Engineer: The target is phosphopantetheine adenylyltransferase from Lachnospiraceae, with this sequence: MSRAIYPGIFDPVTYAHLDIIRRACAMTDELIIGVLCEPEISPLFTCEERLHMMREAVKDFDRVAVLSYQKLTIDLARELGVDFIIRDLKIGIHFEAEMKHAQTNSKMDPEIETVFLANSLELGFLASGNVKNIASYGTDVSCFVPGFVNERLKAKYQIPVYP

The starting minibinder is: DDDDDDEKLKKRLKKIANLLRRAVKYAKENNDPEIVIVWPGKALKKLSDEEKRKIVEYFLAIAQKYGDPNVPVKVIVSFLELPLKLKKKKK

Modelled complex:
């Protein structure tokens, strides 16, 4: 039985995150989604809001649990007895730094492997920051996030919703 | 002790191999050719080129047994500690 953790801020959850979650669920027996409660950069949504949105977004996934945490991801992973830490594959100038971070975690607990998963090509561009930026101008983002998340974004930016 | 390191490596390879087996089965069953897995294998830096080739052959055997050649899965194992010698000689 293999268990994985998928950590992140999820501010908010997007279809790119759900794509990774679907792939991770197919590759492991149990998936824990870890919502980092108080990240270094203040999120748009509170920890409780992000936790709620994630739970709603994955309610139909089998063997998925969602929790919030405020500690090093490797410490949480050790407490939960996971085999894998799942990371989004981020293509950019900081890829070597991501690899070094994963290898540092491997030294701290060699029983826990870090694995990077890529999105499908149609979702590879999608990041929560881009979604928030677009939504802040009043643009409907339901093509990038579940409909209820789109409504939460509109409410956060105080944008009227009309039929 | 090298024997302890070899046993730890086998455990790590088994975990990745099991994950890969499930990934190639999922890709085949869903006709999903876009699965990419990157495994940072820095602890593999002490391996010879022959040992690394055996690991690649192991993963390829899994993909051959459980996958569909028309629905590939890309697995990138980072041996970043290897000096790469570029051989650009023929046209």

Analyst: All structures and outcomes here are predictions from a modelled interface, not measurements.

Engineer: In the binder's first helix, L19 rests against the target's M27 and F84. What does L19F do?

Analyst: The predicted effect is positive, and this mutant becomes the parent. The ring keeps those partners and adds the target's T28, I86, V115 and L117, probably filling a hydrophobic patch better than leucine.

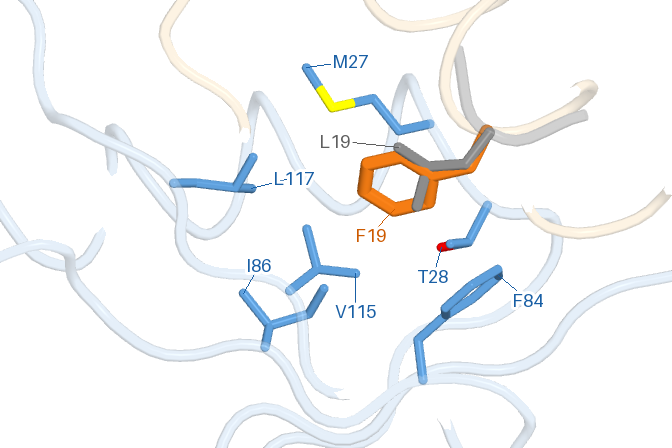
L19F among M27, F84, I86 and L117, with old side chain gray, new orange and target residues blue. These views use one predicted model apiece and draw its polar contacts as dashes; some don't hold up in repeat predictions, and the text doesn't count them.

Engineer: Along that helix, A23 touches the target's M27. What about A23Q?

Analyst: The modelled interface deteriorates, so A23 stays. Glutamine still meets only M27, and its polar amide may suit that greasy neighbour poorly.

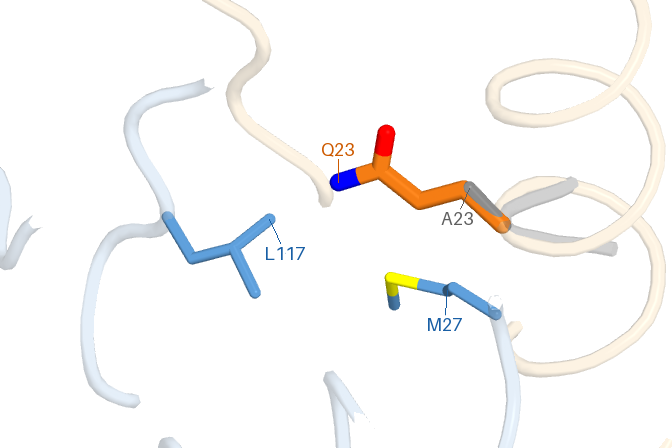
A23Q with the target's M27 and L117.

Engineer: The binder's loop residue D32 forms a salt bridge with the target's R23. And D32P?

Analyst: It has a negative predicted effect and is dropped. Proline finds no stable partner. Losing the bridge may matter, as may stiffening the loop.

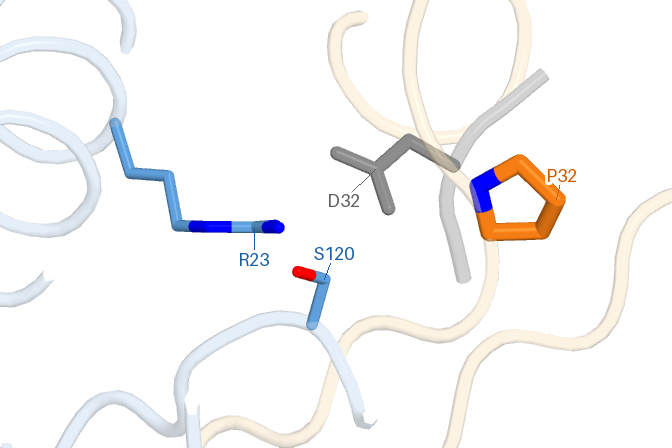
D32P with the target's R23 and S120.

Engineer: Take R12E, F19L and A23L together. The binder's R12 pairs with the target's E113, F19 fills the hydrophobic patch, and A23 touches M27.

Analyst: The predicted effect is strongly negative, and the parent stands. The mutant has no reliable placement on the target. Putting an acid near E113 and removing the ring are plausible causes, but they can't be separated from A23L.

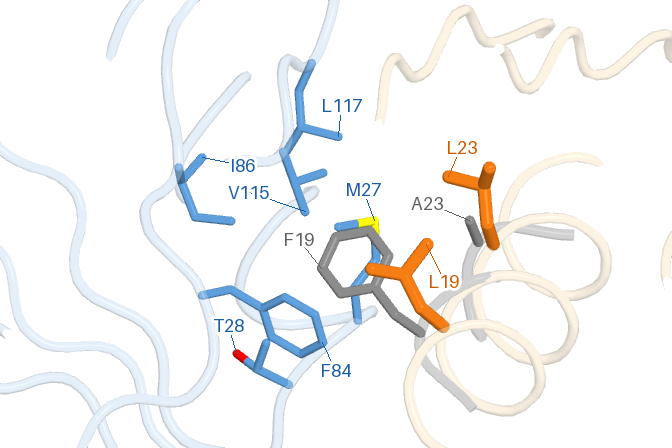
F19L and A23L with the target's M27, F84, I86 and L117.

Engineer: K42, in the binder's second helix, only grazes the target's P110. How does K42V fare?

Analyst: The modelled interface deteriorates, so lysine is retained. The binder shifts and valine just brushes the target's S106. Such faint contacts don't explain the loss.

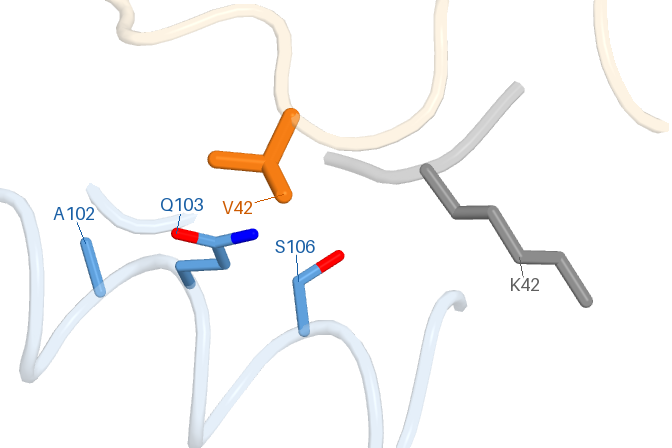
K42V near the target's A102, Q103 and S106, with the old binder laid onto the new pose.

Engineer: What about W39Y, P40T and K42Y? The binder's strand residue W39 skims the target's E113 and T114, P40 in the following loop has no lasting contact, and K42 grazes P110.

Analyst: The predicted effect is neutral, and none is kept. In a shifted pose, Y39 meets the target's M99, A102 and Q103 and pairs with T114's backbone. T40 makes a backbone hydrogen bond to E113, while Y42 finds no partner. Extra contacts need not bring a gain.

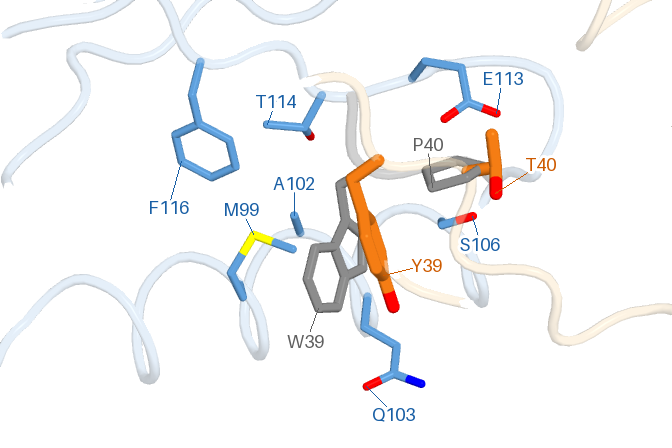
W39Y and P40T with the target's M99, A102, Q103, E113 and T114.

Engineer: Y26, in the binder's first helix, leans on the target's A26. Does Y26F change anything?

Analyst: The modelled interface holds level, and tyrosine stays. The binder moves, and phenylalanine lies against the target's R22, R23, A26 and M27. The hydroxyl seems dispensable.

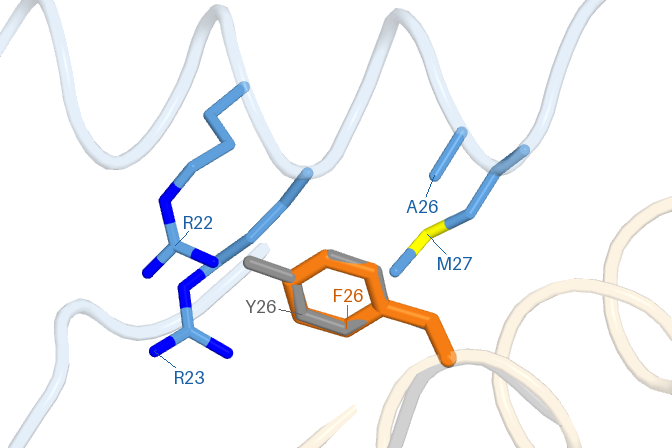
Y26F with the target's R22, R23, A26 and M27.

Engineer: Suppose the binder's D32, paired with the target's R23, undergoes D32N.

Analyst: The predicted effect is negligible, so the parent is unchanged. Asparagine only brushes the target's R23 and S120, while a shift lets the binder's R12 pair with D83. That may compensate, or proline's earlier cost may have come from loop shape more than charge.

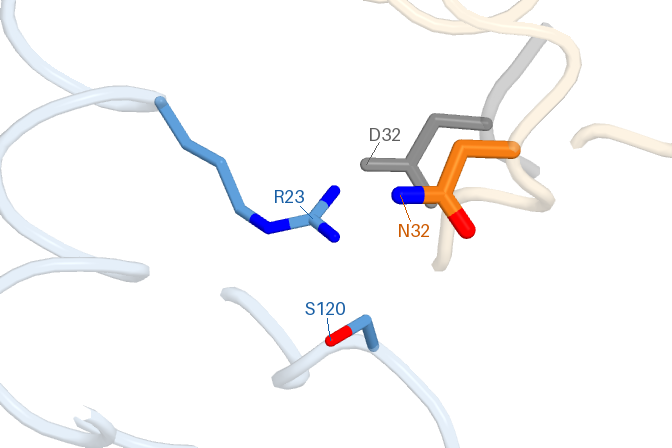
D32N with the target's R23 and S120.

Engineer: Consider K11R with K15L, in the first helix. The binder's K11 has no regular partner, and K15 forms a salt bridge with the target's D83.

Analyst: The modelled interface improves, making this the new parent. R11 takes over the bridge, and L15 nestles against the target's S2, D83 and F84. As the pose adjusts, the binder's I16 reaches F84, and R12 hydrogen-bonds to the backbone of D83 and E111. The pair probably adds hydrophobic cover while preserving charge pairing, though neither mutation is isolated.

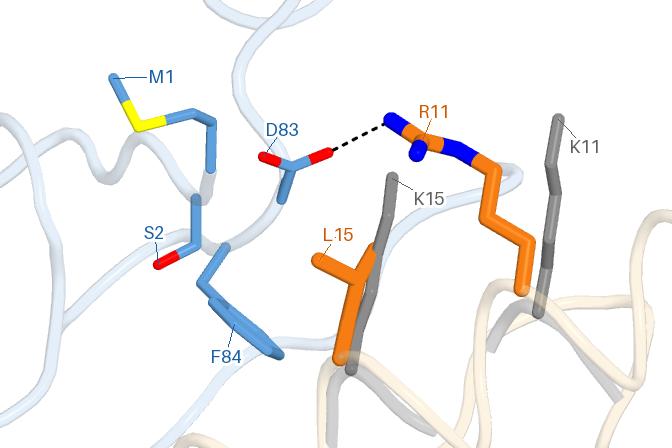
K11R and K15L with the target's M1, S2, D83 and F84.

Engineer: And V36I with P40V? The binder's strand residue V36 touches the target's L117, while P40 skims S106 and E113.

Analyst: Their predicted effect is negative, and they are set aside. I36 meets the target's L89 and A118, and V40 meets M99, A102 and Q103. Backbone bonds to A118 and T114 now come from these positions, suggesting the strand has slid. The cost may lie in the binder's helix, where I16 loses F84 and R12 loses its bonds to D83 and E111.

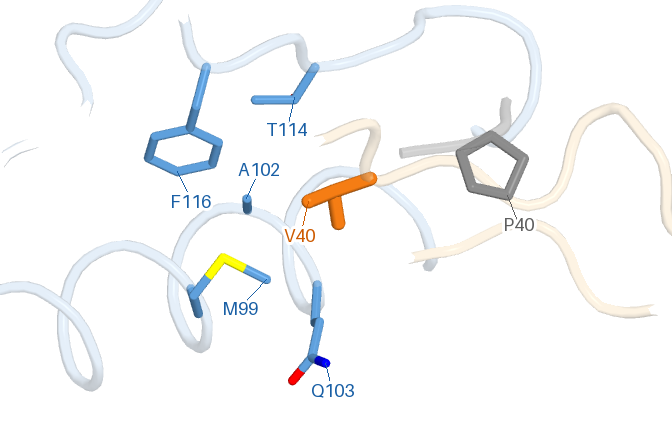
P40V near the target's M99, A102, Q103 and T114, with the old binder laid onto the new pose.

Engineer: What happens with R12M and L15E? The binder's R12 bonds to the target's D83, E111 and E113, and L15 covers S2, D83 and F84.

Analyst: The modelled interface deteriorates, and the parent remains. The pose changes, with M12 touching E111 and E113 but unable to form a salt bridge. E15 still meets F84 but brings its negative charge close to D83. Both look ill suited to this acidic surface.

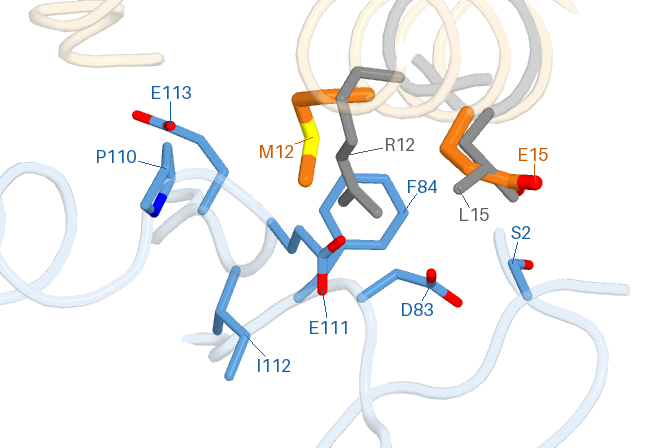
R12M and L15E with the target's D83, F84, E111 and E113.

Engineer: Now I16L and R22H, in the same helix. The binder's I16 contacts the target's F84 and E113. Its R22 lies on A26 and M27, bonds to T28's backbone and pairs with D29.

Analyst: The modelled interface deteriorates sharply, so both are discarded. With the binder displaced, L16 hardly reaches F84 and H22 keeps only M27. Histidine is shorter and mostly uncharged, which could explain the lost polar bonds, but either mutation may contribute to the drop.

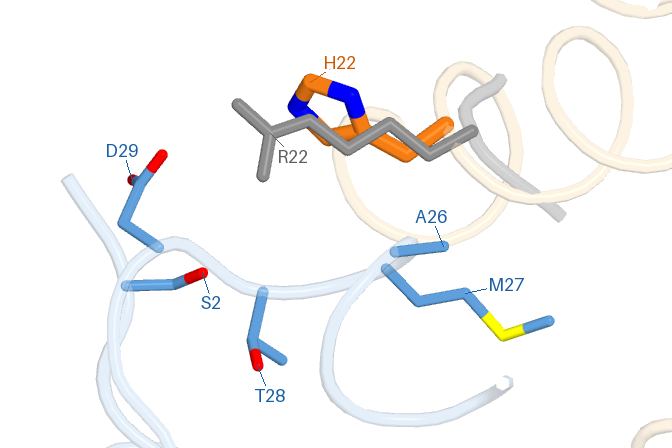
R22H with the target's A26, M27, T28 and D29.

Engineer: How about I35M and G41I? The binder's strand residue I35 lightly touches the target's L89 and F116 through A118, and loop residue G41 makes a backbone hydrogen bond to E113.

Analyst: The predicted effect is negative, and neither carries forward. The pose moves, M35 settles on the target's M27, and I41 loses the E113 bond. A branched side chain may not fit the backbone shape glycine allows, though methionine could also be responsible.

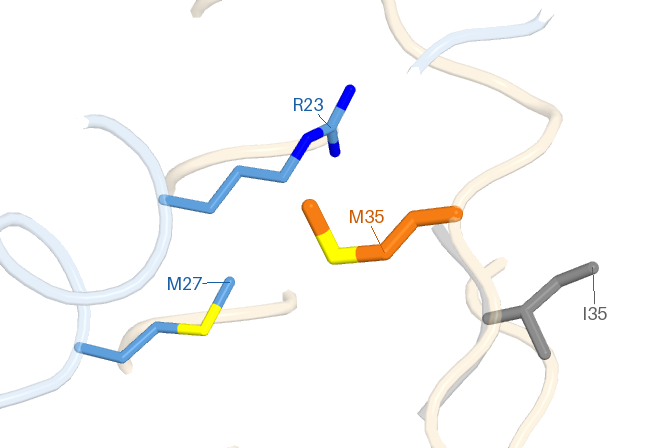
I35M near the target's R23 and M27, with the old binder laid onto the new pose.

Engineer: A43, in the binder's second helix, has no consistent target contact. What does A43G do?

Analyst: The modelled interface is about as good as before, and alanine stays. Although the pose shifts, glycine also finds no partner, so this side chain probably matters little.

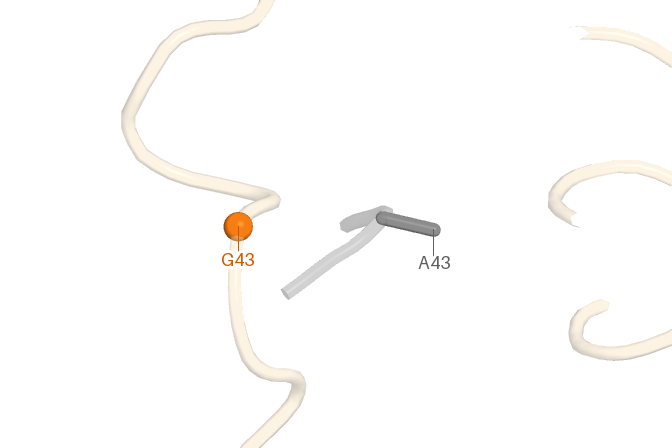
A43G, with the old binder laid onto the new pose and no target residue close enough to draw.

Engineer: Take W39A, P40V and L80N. In this parent, the binder's W39 lies against the target's M99, A102, Q103 and T114, bonding to the backbone of A102 and T114. P40 skims S106 and E113, and loop residue L80 has no stable contact.

Analyst: The predicted effect is positive, and all three are kept. A39 retains the T114 pairing, V40 grazes E113, and N80 has no target partner. The binder's I35 gains a backbone bond with the target's A118, and E34 meets L117. Shedding tryptophan's bulk may let the strand seat better, but no mutation can be credited alone, and P40V also appeared in a mutant that lost ground.

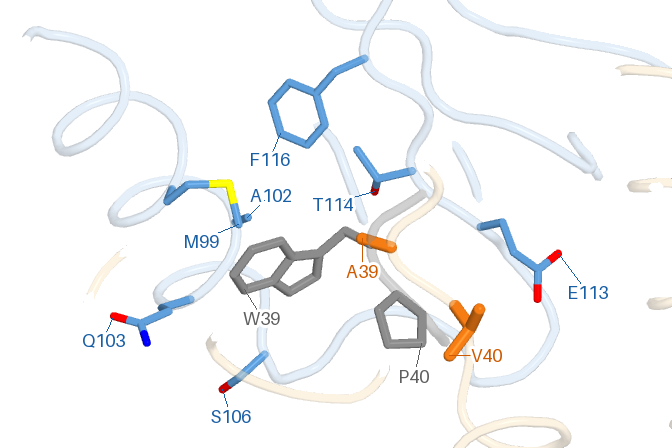
W39A and P40V with the target's M99, A102, Q103, E113 and T114.

Engineer: Which design comes out best overall?

Analyst: That mutant, carrying K11R, K15L, L19F, W39A, P40V and L80N. Its modelled interface is confident and greatly improved over the start: DDDDDDEKLKRRLKLIANFLRRAVKYAKENNDPEIVIVAVGKALKKLSDEEKRKIVEYFLAIAQKYGDPNVPVKVIVSFNELPLKLKKKKK

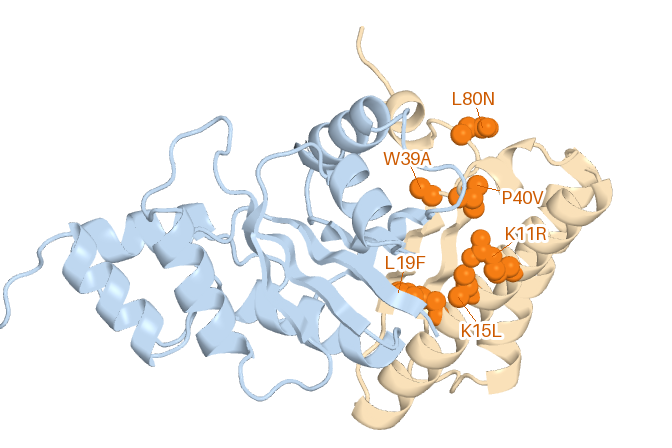
The final complex, target pale blue and binder pale orange, with side chains that differ from the start as orange spheres.

Engineer: So what does this target want from a binder?

Analyst: The predictions favor a helix with an aromatic ring at binder position 19, filling the patch around the target's M27, F84, I86 and L117. Hydrophobic L15 and I16 and a small A23 support it. Arginines flank this core, with binder R12 facing the target's D83 and E113 and binder R22 facing D29. Alongside, a strand pairs through binder I35, I37 and A39 with the backbone of the target's A118, F116 and T114, needing no large side chain at 39.

The predictions argue against glutamine at binder position 23, proline at 32 and valine at 42. More tentatively, since these came in combinations, they disfavor acids at 12 or 15, losing either flanking arginine, and bulk at 41.